# Mutating a nanobody against an Enterococcus DUF2187 protein

The starting design is a 122-residue nanobody that sits with CDR3 and one framework face against its target, a DUF2187 domain-containing protein from Enterococcus.

Target sequence, possibly one domain of the protein: MEVNDIVIVSDEFKTTNGYLIGHIGRVTSIKKEKDNPITVTFFHTDDIEIFHESELTILKMGESNGGN

Starting nanobody: EVQLLESGGGEVQPGGSLRLSCAASGFTFSNYIMSWYRQAPGKQREWVSVITTDGKTHYAESVKGRFTISRDNAKNTLYLQMSSLRAEDTAVYYCTSLWINEEDPSRYSVYWGQGTLVTVKP

Computed backbone of the complex, before any changes:
């Protein structure tokens, strides 16, 4: 998992942010020393929350979107 | 102008099936991540399913195995095939689109449809 990955909050595992299940965001920071190292900024709300990588599913497999 | 127009909602018996459609216009449909959300009366809106630009799909656990998301890029249309419907599937279903700039993913666009009501009779 890398900064700028596009992720969705998974409902397959318990998360402290259950109201965010199904929300799509961008990984904006990774701080490996933290219990929840992944910072996500959400597209629909611009909210920022922290996660463990097990709480997230990557929606894009590459660094580029075919957008346009 | 961007438009997302859902259709196909209605009343159905438990165990029944419906197919929702979302007709899109005003943007290059194939470049957008497409999702379905739903909102039951008195509840928060919840995610149902997503299909990526390259056709990969993900589902909420509560609908996995019963719902199938698909897209037809030639017709600019998103679909949700719902089967084995239950009373708890009663909700307004929303189509949403997400475009993300590939060179600067902090730049993006989000659009929502008006919703279509699905009622599963008790």
């Amino acid at each position: 998992m890398e900064v700028n990955d596009i992720v969705i909050v998974s409902d397959e595992f318990k998360t402290t942010n259950g109201y965010l299940i199904g929300h799509i965001g961008r990984v904006t920071s990774i701080k490996k020393e933290k219990d929840n190292p992944i910072t996500v900024t959400f597209f629909h709300t611009d909210d920022i929350e922290i996660f463990h990588e097990s709480e997230l599913t990557i929606l894009k497999m590459g660094e580029s979107n075919g957008g346009n | 102008e961007v438009q997302l127009l859902e259709s196909g909602g209605g009343e159905v018996q438990p165990g029944g099936s419906l197919r929702l459609s979302c007709a899109a216009s005003g943007f290059t449909f194939s470049n957008y991540i497409m999702s379905w959300y739903r909102q039951a009366p008195g509840k928060q809106r919840e995610w149902v399913s997503v299909i990526t630009t390259d056709g990969k799909t993900h589902y909420a656990e509560s609908v996995k195995g019963r719902f199938t998301i698909s897209r037809d890029n030639a017709k600019n249309t998103l679909y949700l095939q719902m089967s084995s419907l239950r009373a708890e599937d009663t909700a307004v279903y929303y189509c949403t689109s997400l475009w993300i700039n590939e060179e600067d993913p902090s730049r993006y666009s989000v659009y929502w449809g008006q919703g279509t009501l699905v009622t599963v009779k008790p």

All structures and binding effects here are computed, not measured. Numbering runs sequentially along each chain, not by an antibody scheme, and residues belong to the nanobody unless assigned to the target.

In CDR3, L98, I100, Y108 and V110 gather around target F43, while P105 meets target N4 and R26. Framework residues Y37, W47 and W112 together cover target I8, G22 and H44, and H58 in CDR2 rests against target L59. Each candidate is made from and compared with the reference, the best design so far.

## Y59K

What does lysine do in place of this CDR2 tyrosine?

Y59K is predicted to be neutral. Both residues only graze target D11, and the new positive charge forms no salt bridge with it. The starting design remains the reference.

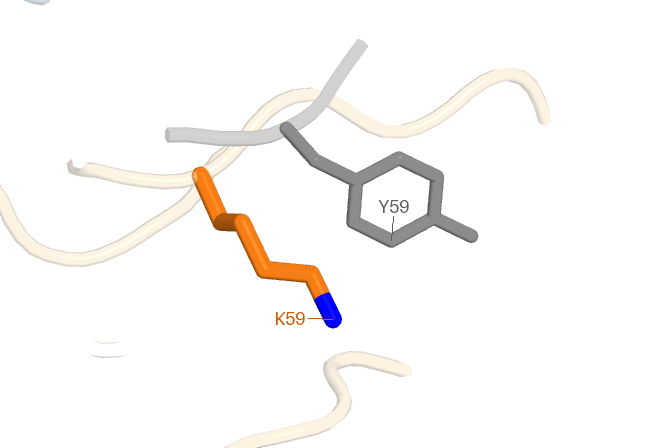
Y59K, with the old side chain gray and the new one orange; target residues, blue in close-ups, are too distant to appear here. Dashes in these pictures mark polar contacts in a single prediction; the discussion ignores those that don't recur across predictions.

## E102Y

How does an aromatic ring fare at this CDR3 position?

E102Y leaves predicted binding about the same. Glutamate skims target residues E63 to G67 in the C-terminal tail, whereas tyrosine lies against target M61. W99 also gains contact with target N68, and P105 with target I6, but extra contacts need not make a better design.

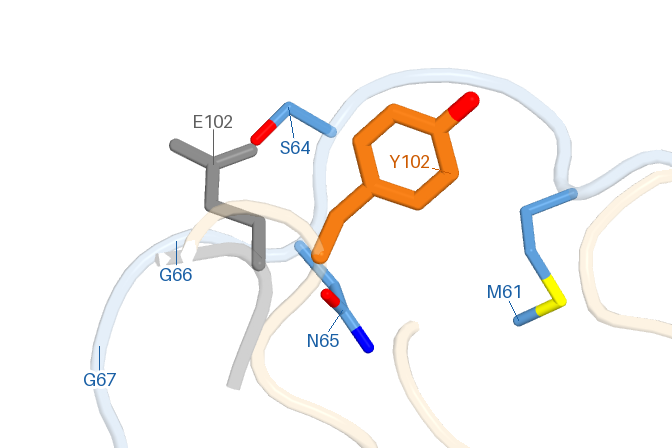
E102Y beside target M61 and S64 to G67.

## V50L, K56W and T96H

What follows from enlarging these side chains together?

The candidate is predicted to bind worse. In CDR2, L50 presses against target I8, I24 and L59, where valine only brushed the first two, and W56 newly reaches target K60. However, H96 in CDR3 loses threonine's faint contact with target H44, W112 leaves that histidine, and V110 leaves target F43. These losses may outweigh the added hydrophobic packing.

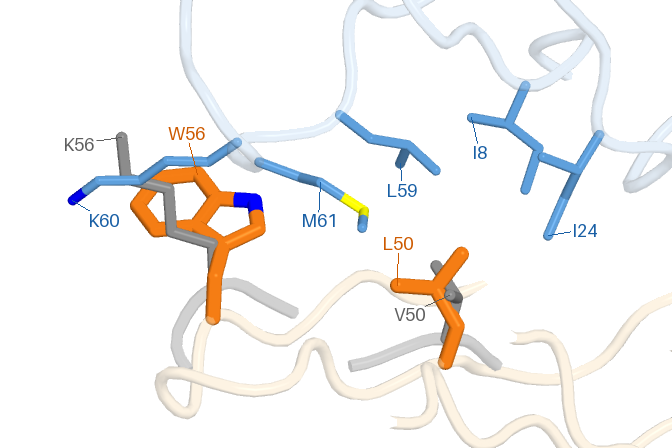
V50L and K56W with target I8, I24, L59, K60 and M61.

## W99Y

Does a smaller aromatic residue matter here in CDR3?

The predicted effect of W99Y is negligible. Neither ring holds a consistent contact with the target in this pose, which may explain the indifference.

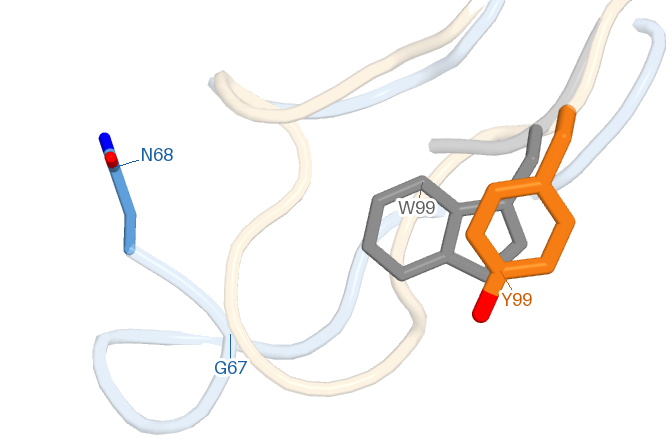
W99Y near target G67 and N68.

## I33F, H58V and W99Y

What if W99Y comes with mutations in CDR1 and CDR2?

This combination is predicted to be neutral. The pose shifts, with F33 meeting target I6, L59 and K60 where isoleucine grazed target I24, and position 58 trading target L59 for I8. E102 gains a salt bridge to target K60, but V110 and W112 lose target F43 and H44, respectively. Gains and losses may cancel.

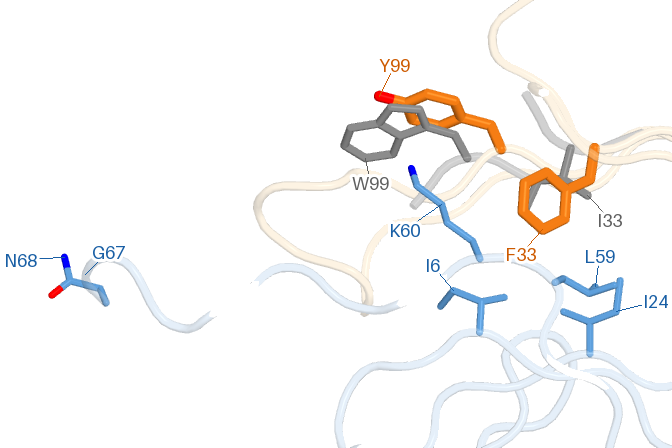
I33F and W99Y with target I6, I24, L59, K60, G67 and N68.

## Y108E

What happens when this CDR3 tyrosine becomes an acid?

Y108E is predicted to bind about as well as the reference. Glutamate keeps the contact with target F43 and replaces a hydrogen bond to target D46 with a salt bridge to target R26, apparently an even exchange.

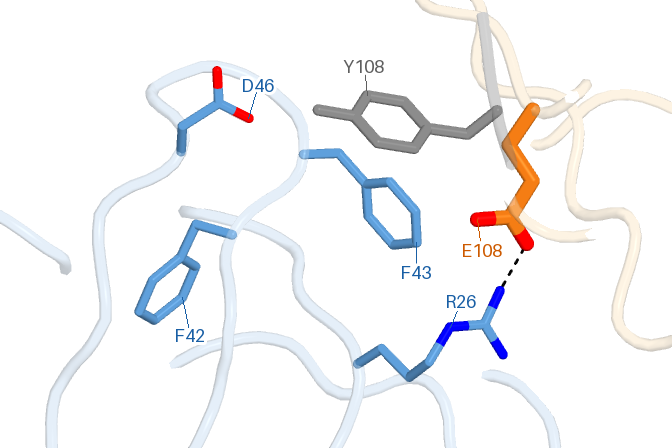
Y108E among target R26, F42, F43 and D46.

## T53L, E102L and P105V

How does the interface respond to more aliphatic side chains?

Predicted binding is essentially unchanged. L53 in CDR2 and L102 in CDR3 both reach target M61, where their predecessors made little or no target contact. V105 keeps proline's contacts with target N4 and R26 and adds I6. Leucine suits methionine chemically, so the contacts do not explain the lack of benefit.

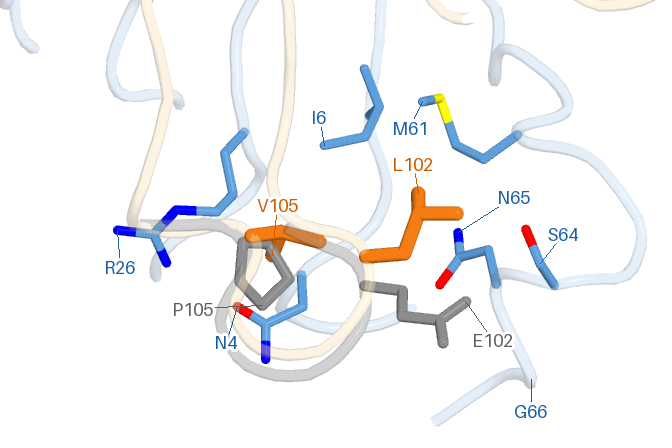
P105V and E102L with target N4, I6, R26, M61 and S64 to G66.

## H58Y

What does a larger ring do at this CDR2 position?

H58Y is predicted to be neutral. Tyrosine retains histidine's contact with target L59 and extends to target I8. Covering more of this hydrophobic patch seems insufficient on its own.

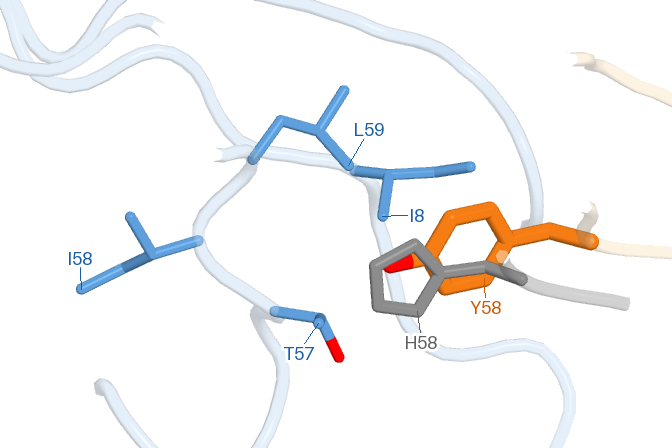
H58Y facing target I8, T57, I58 and L59.

## T96G

What comes of removing this side chain at the base of CDR3?

T96G has no clear predicted effect. The light touch on target H44 disappears, as does the hydrogen bond from Y108 to target D46. New contacts from Y108 to target H44 and from V50 to target I8 may compensate.

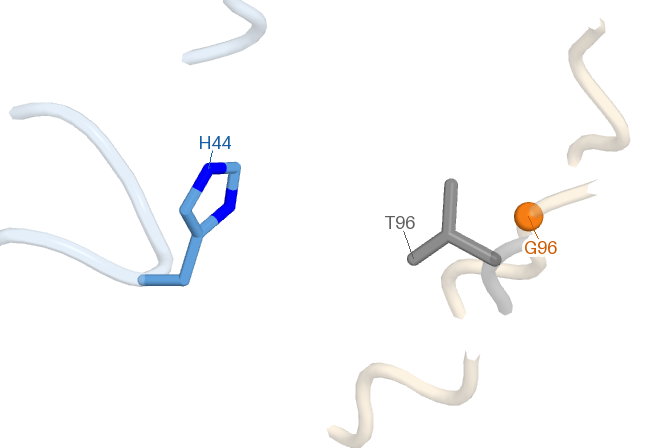
T96G next to target H44.

## N31K, E102Q and P105D

How does redistributing charge across CDR1 and CDR3 turn out?

The predicted effect is negative. The candidate cannot be placed reliably on the target, so its contacts are unknown. In the reference, N31 and E102 make little or no contact, while P105 lies against target N4 and R26. Losing proline's rigidity is an incomplete explanation, since an earlier candidate tolerates valine there. Aspartate may fit poorly, but its effect is not isolated.

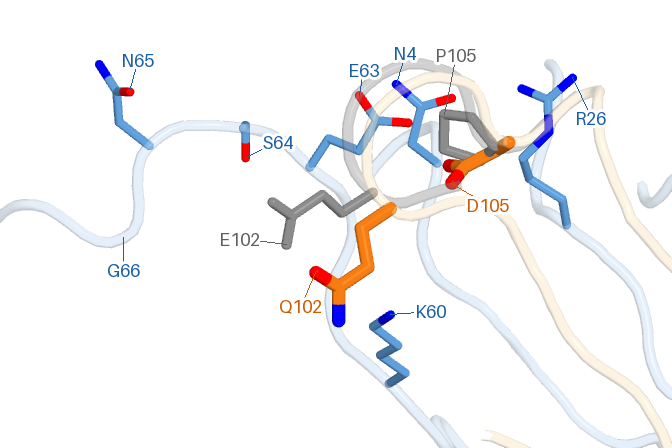
P105D and E102Q with target N4, R26, K60 and E63 to G66.

## S35Y, V50A and L98P

What happens when the residues facing target I24 are reshaped?

The result is a far poorer predicted binder, with no dependable pose. In the reference, S35 and V50 lightly touch target I24, and L98 nestles against target I24 and F43. Proline could remove that packing and distort CDR3, while tyrosine could crowd the interface.

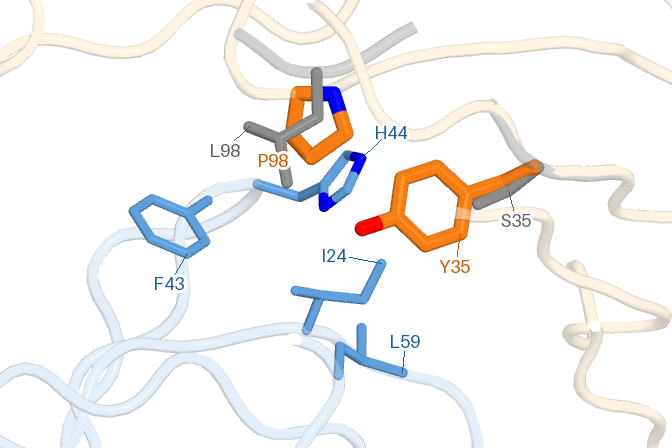
L98P and S35Y, laid onto the reference pose, with target I24, F43, H44 and L59.

## H58L

How does leucine compare with histidine in CDR2?

H58L is predicted to bind much like the reference. Its contact moves from target L59 to T57, and K56 gains a hydrogen bond to the backbone of target I58. This appears to swap one set of interactions for a comparable one.

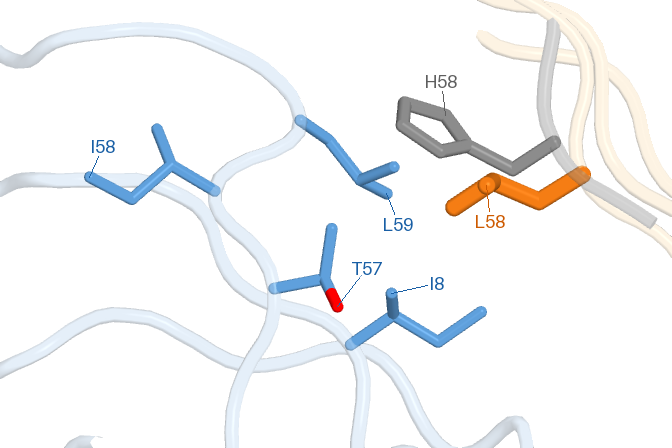
H58L alongside target I8, T57, I58 and L59.

## I33V, Y59T and L98T

What does a smaller, branched residue in each CDR do?

Together these mutations are predicted to be deleterious, and no trustworthy pose emerges. I33 and Y59 originally make only glancing contacts, whereas L98 sits against target I24 and F43. Shorter, polar threonine plausibly suits that greasy surface less well, though L98T is not tested alone.

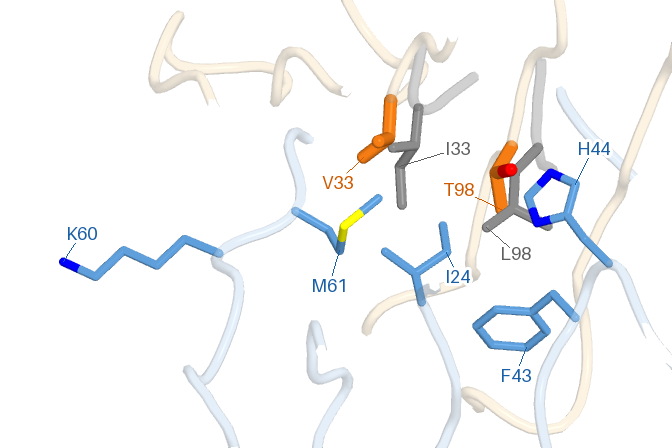
L98T and I33V with target I24, F43, H44, K60 and M61.

## H58R

What does a long, positively charged side chain do here?

H58R is predicted to bind better and becomes the reference. Arginine contacts target I8 and T57 instead of L59, with no salt bridge evident. Tyrosine, valine and leucine each reach only one of those two residues, so arginine's longer span may be its advantage.

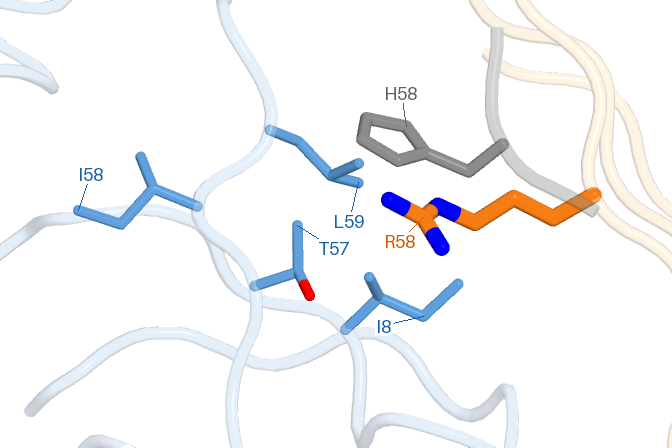
H58R with target I8, T57, I58 and L59.

## T52V, E102K and S109E

With R58 in place, how do a CDR2 valine and rearranged CDR3 charges fare?

The predicted effect is positive, and all three mutations join the reference. V52 now brushes target K60, and position 102 shifts its faint contact from target M61 to E63 and N65. Where serine had no stable partner, E109 lies against target N68 and hydrogen-bonds to it.

Y32, T53 and W99 also gain contacts with target N68, G62 and G67, respectively. Broader engagement of the polar, glycine-rich tail may explain the gain, though no single mutation can take the credit.

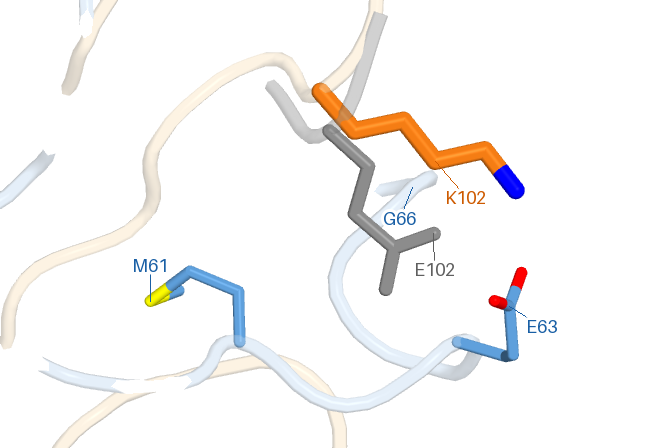
E102K near target M61, E63 and G66.

## T28R

What does arginine do in place of this CDR1 threonine?

T28R is predicted to be beneficial and is carried into the reference. Threonine's hydrogen bond to the backbone of target N68 gives way to packing along target G67 and N68, perhaps because a long, flexible side chain follows the tail more easily. Elsewhere, I33 settles against target I24, and K64 forms a salt bridge with target D11.

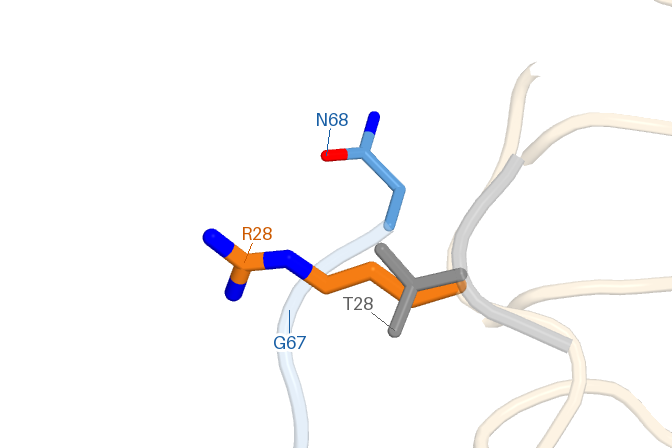
T28R beside target G67 and N68.

## V52W, T96L and Y108F

What follows from a bulkier CDR2 and a less polar CDR3?

This candidate is predicted to bind far worse, and its placement is uncertain. In the reference, V52 grazes target K60, T96 now hydrogen-bonds to target H44, and Y108 rests on target F43. Leucine cannot replace threonine's hydroxyl, and tryptophan may crowd the start of the tail. Phenylalanine keeps the ring and looks the mildest change, but the effects cannot be separated.

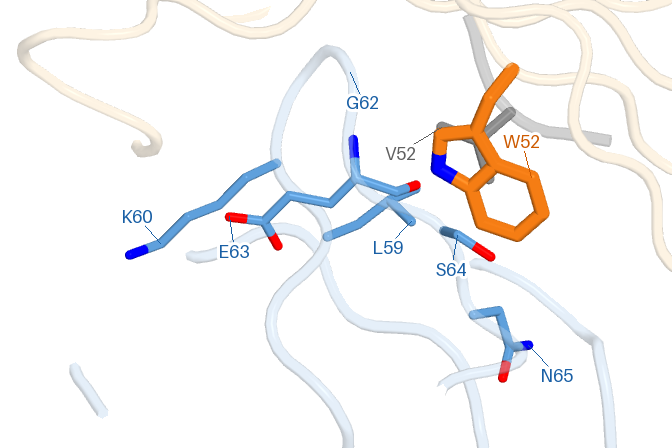
V52W with target L59, K60 and G62 to N65.

## R28T, R58F and K102H

What happens when these basic residues are replaced?

The predicted effect is strongly negative, so the reference stands. T28 only skims target G67 and N68, which arginine lay along, and H102 loses lysine's contact with target N65. W99 and E109 also lose their packing against target N68. F58 keeps target I8 and adds L59, but that apparently cannot offset a looser hold on the tail.

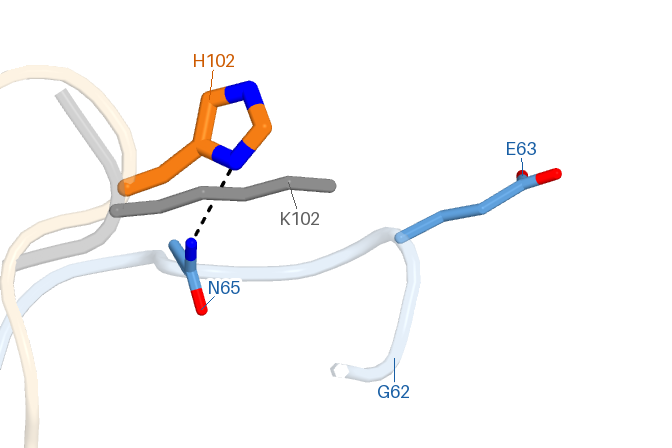
K102H near target G62, E63 and N65.

## The resulting design

The best design overall carries T28R, T52V, H58R, E102K and S109E. It is a far better predicted binder than the start, with moderate confidence in its modelled interface.

Final sequence: EVQLLESGGGEVQPGGSLRLSCAASGFRFSNYIMSWYRQAPGKQREWVSVIVTDGKTRYAESVKGRFTISRDNAKNTLYLQMSSLRAEDTAVYYCTSLWINKEDPSRYEVYWGQGTLVTVKP

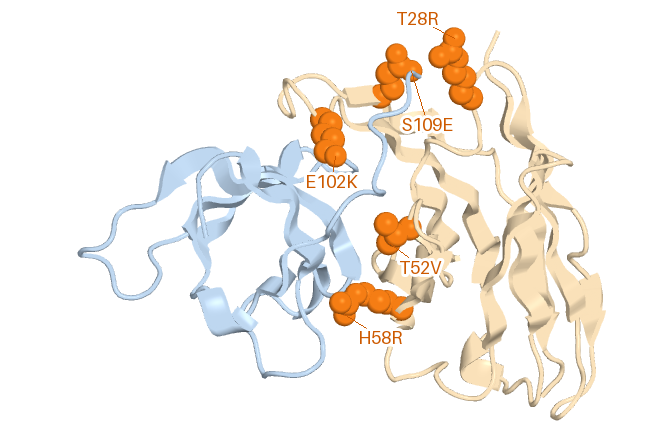
The whole final complex, with the target pale blue, the nanobody pale orange and the mutated side chains as orange spheres.

## What this target wants from a binder

The predictions favor keeping a hydrophobic core, with L98, I100, Y108 and V110 around target F43, and Y37, W112 and the small hydrogen-bonding T96 at target H44. Position 108 has some latitude, since the starting design tolerates glutamate there. At position 58, facing target I8, arginine is the only tested residue that improves predicted binding by itself.

Beyond the core, they favor long polar side chains along the target's tail from N65 to N68: R28, K102 and E109, supported by the rings of Y32 and W99. Extra hydrophobic contact with target L59 or M61 brings no predicted gain in the candidates that add it without engaging this polar network.

The predictions disfavor proline or threonine at 98, larger residues at 96, aspartate at 105, and removing the basic residues at 28, 58 and 102 together. Each warning comes from combined mutations, so it marks a risk without establishing a single cause.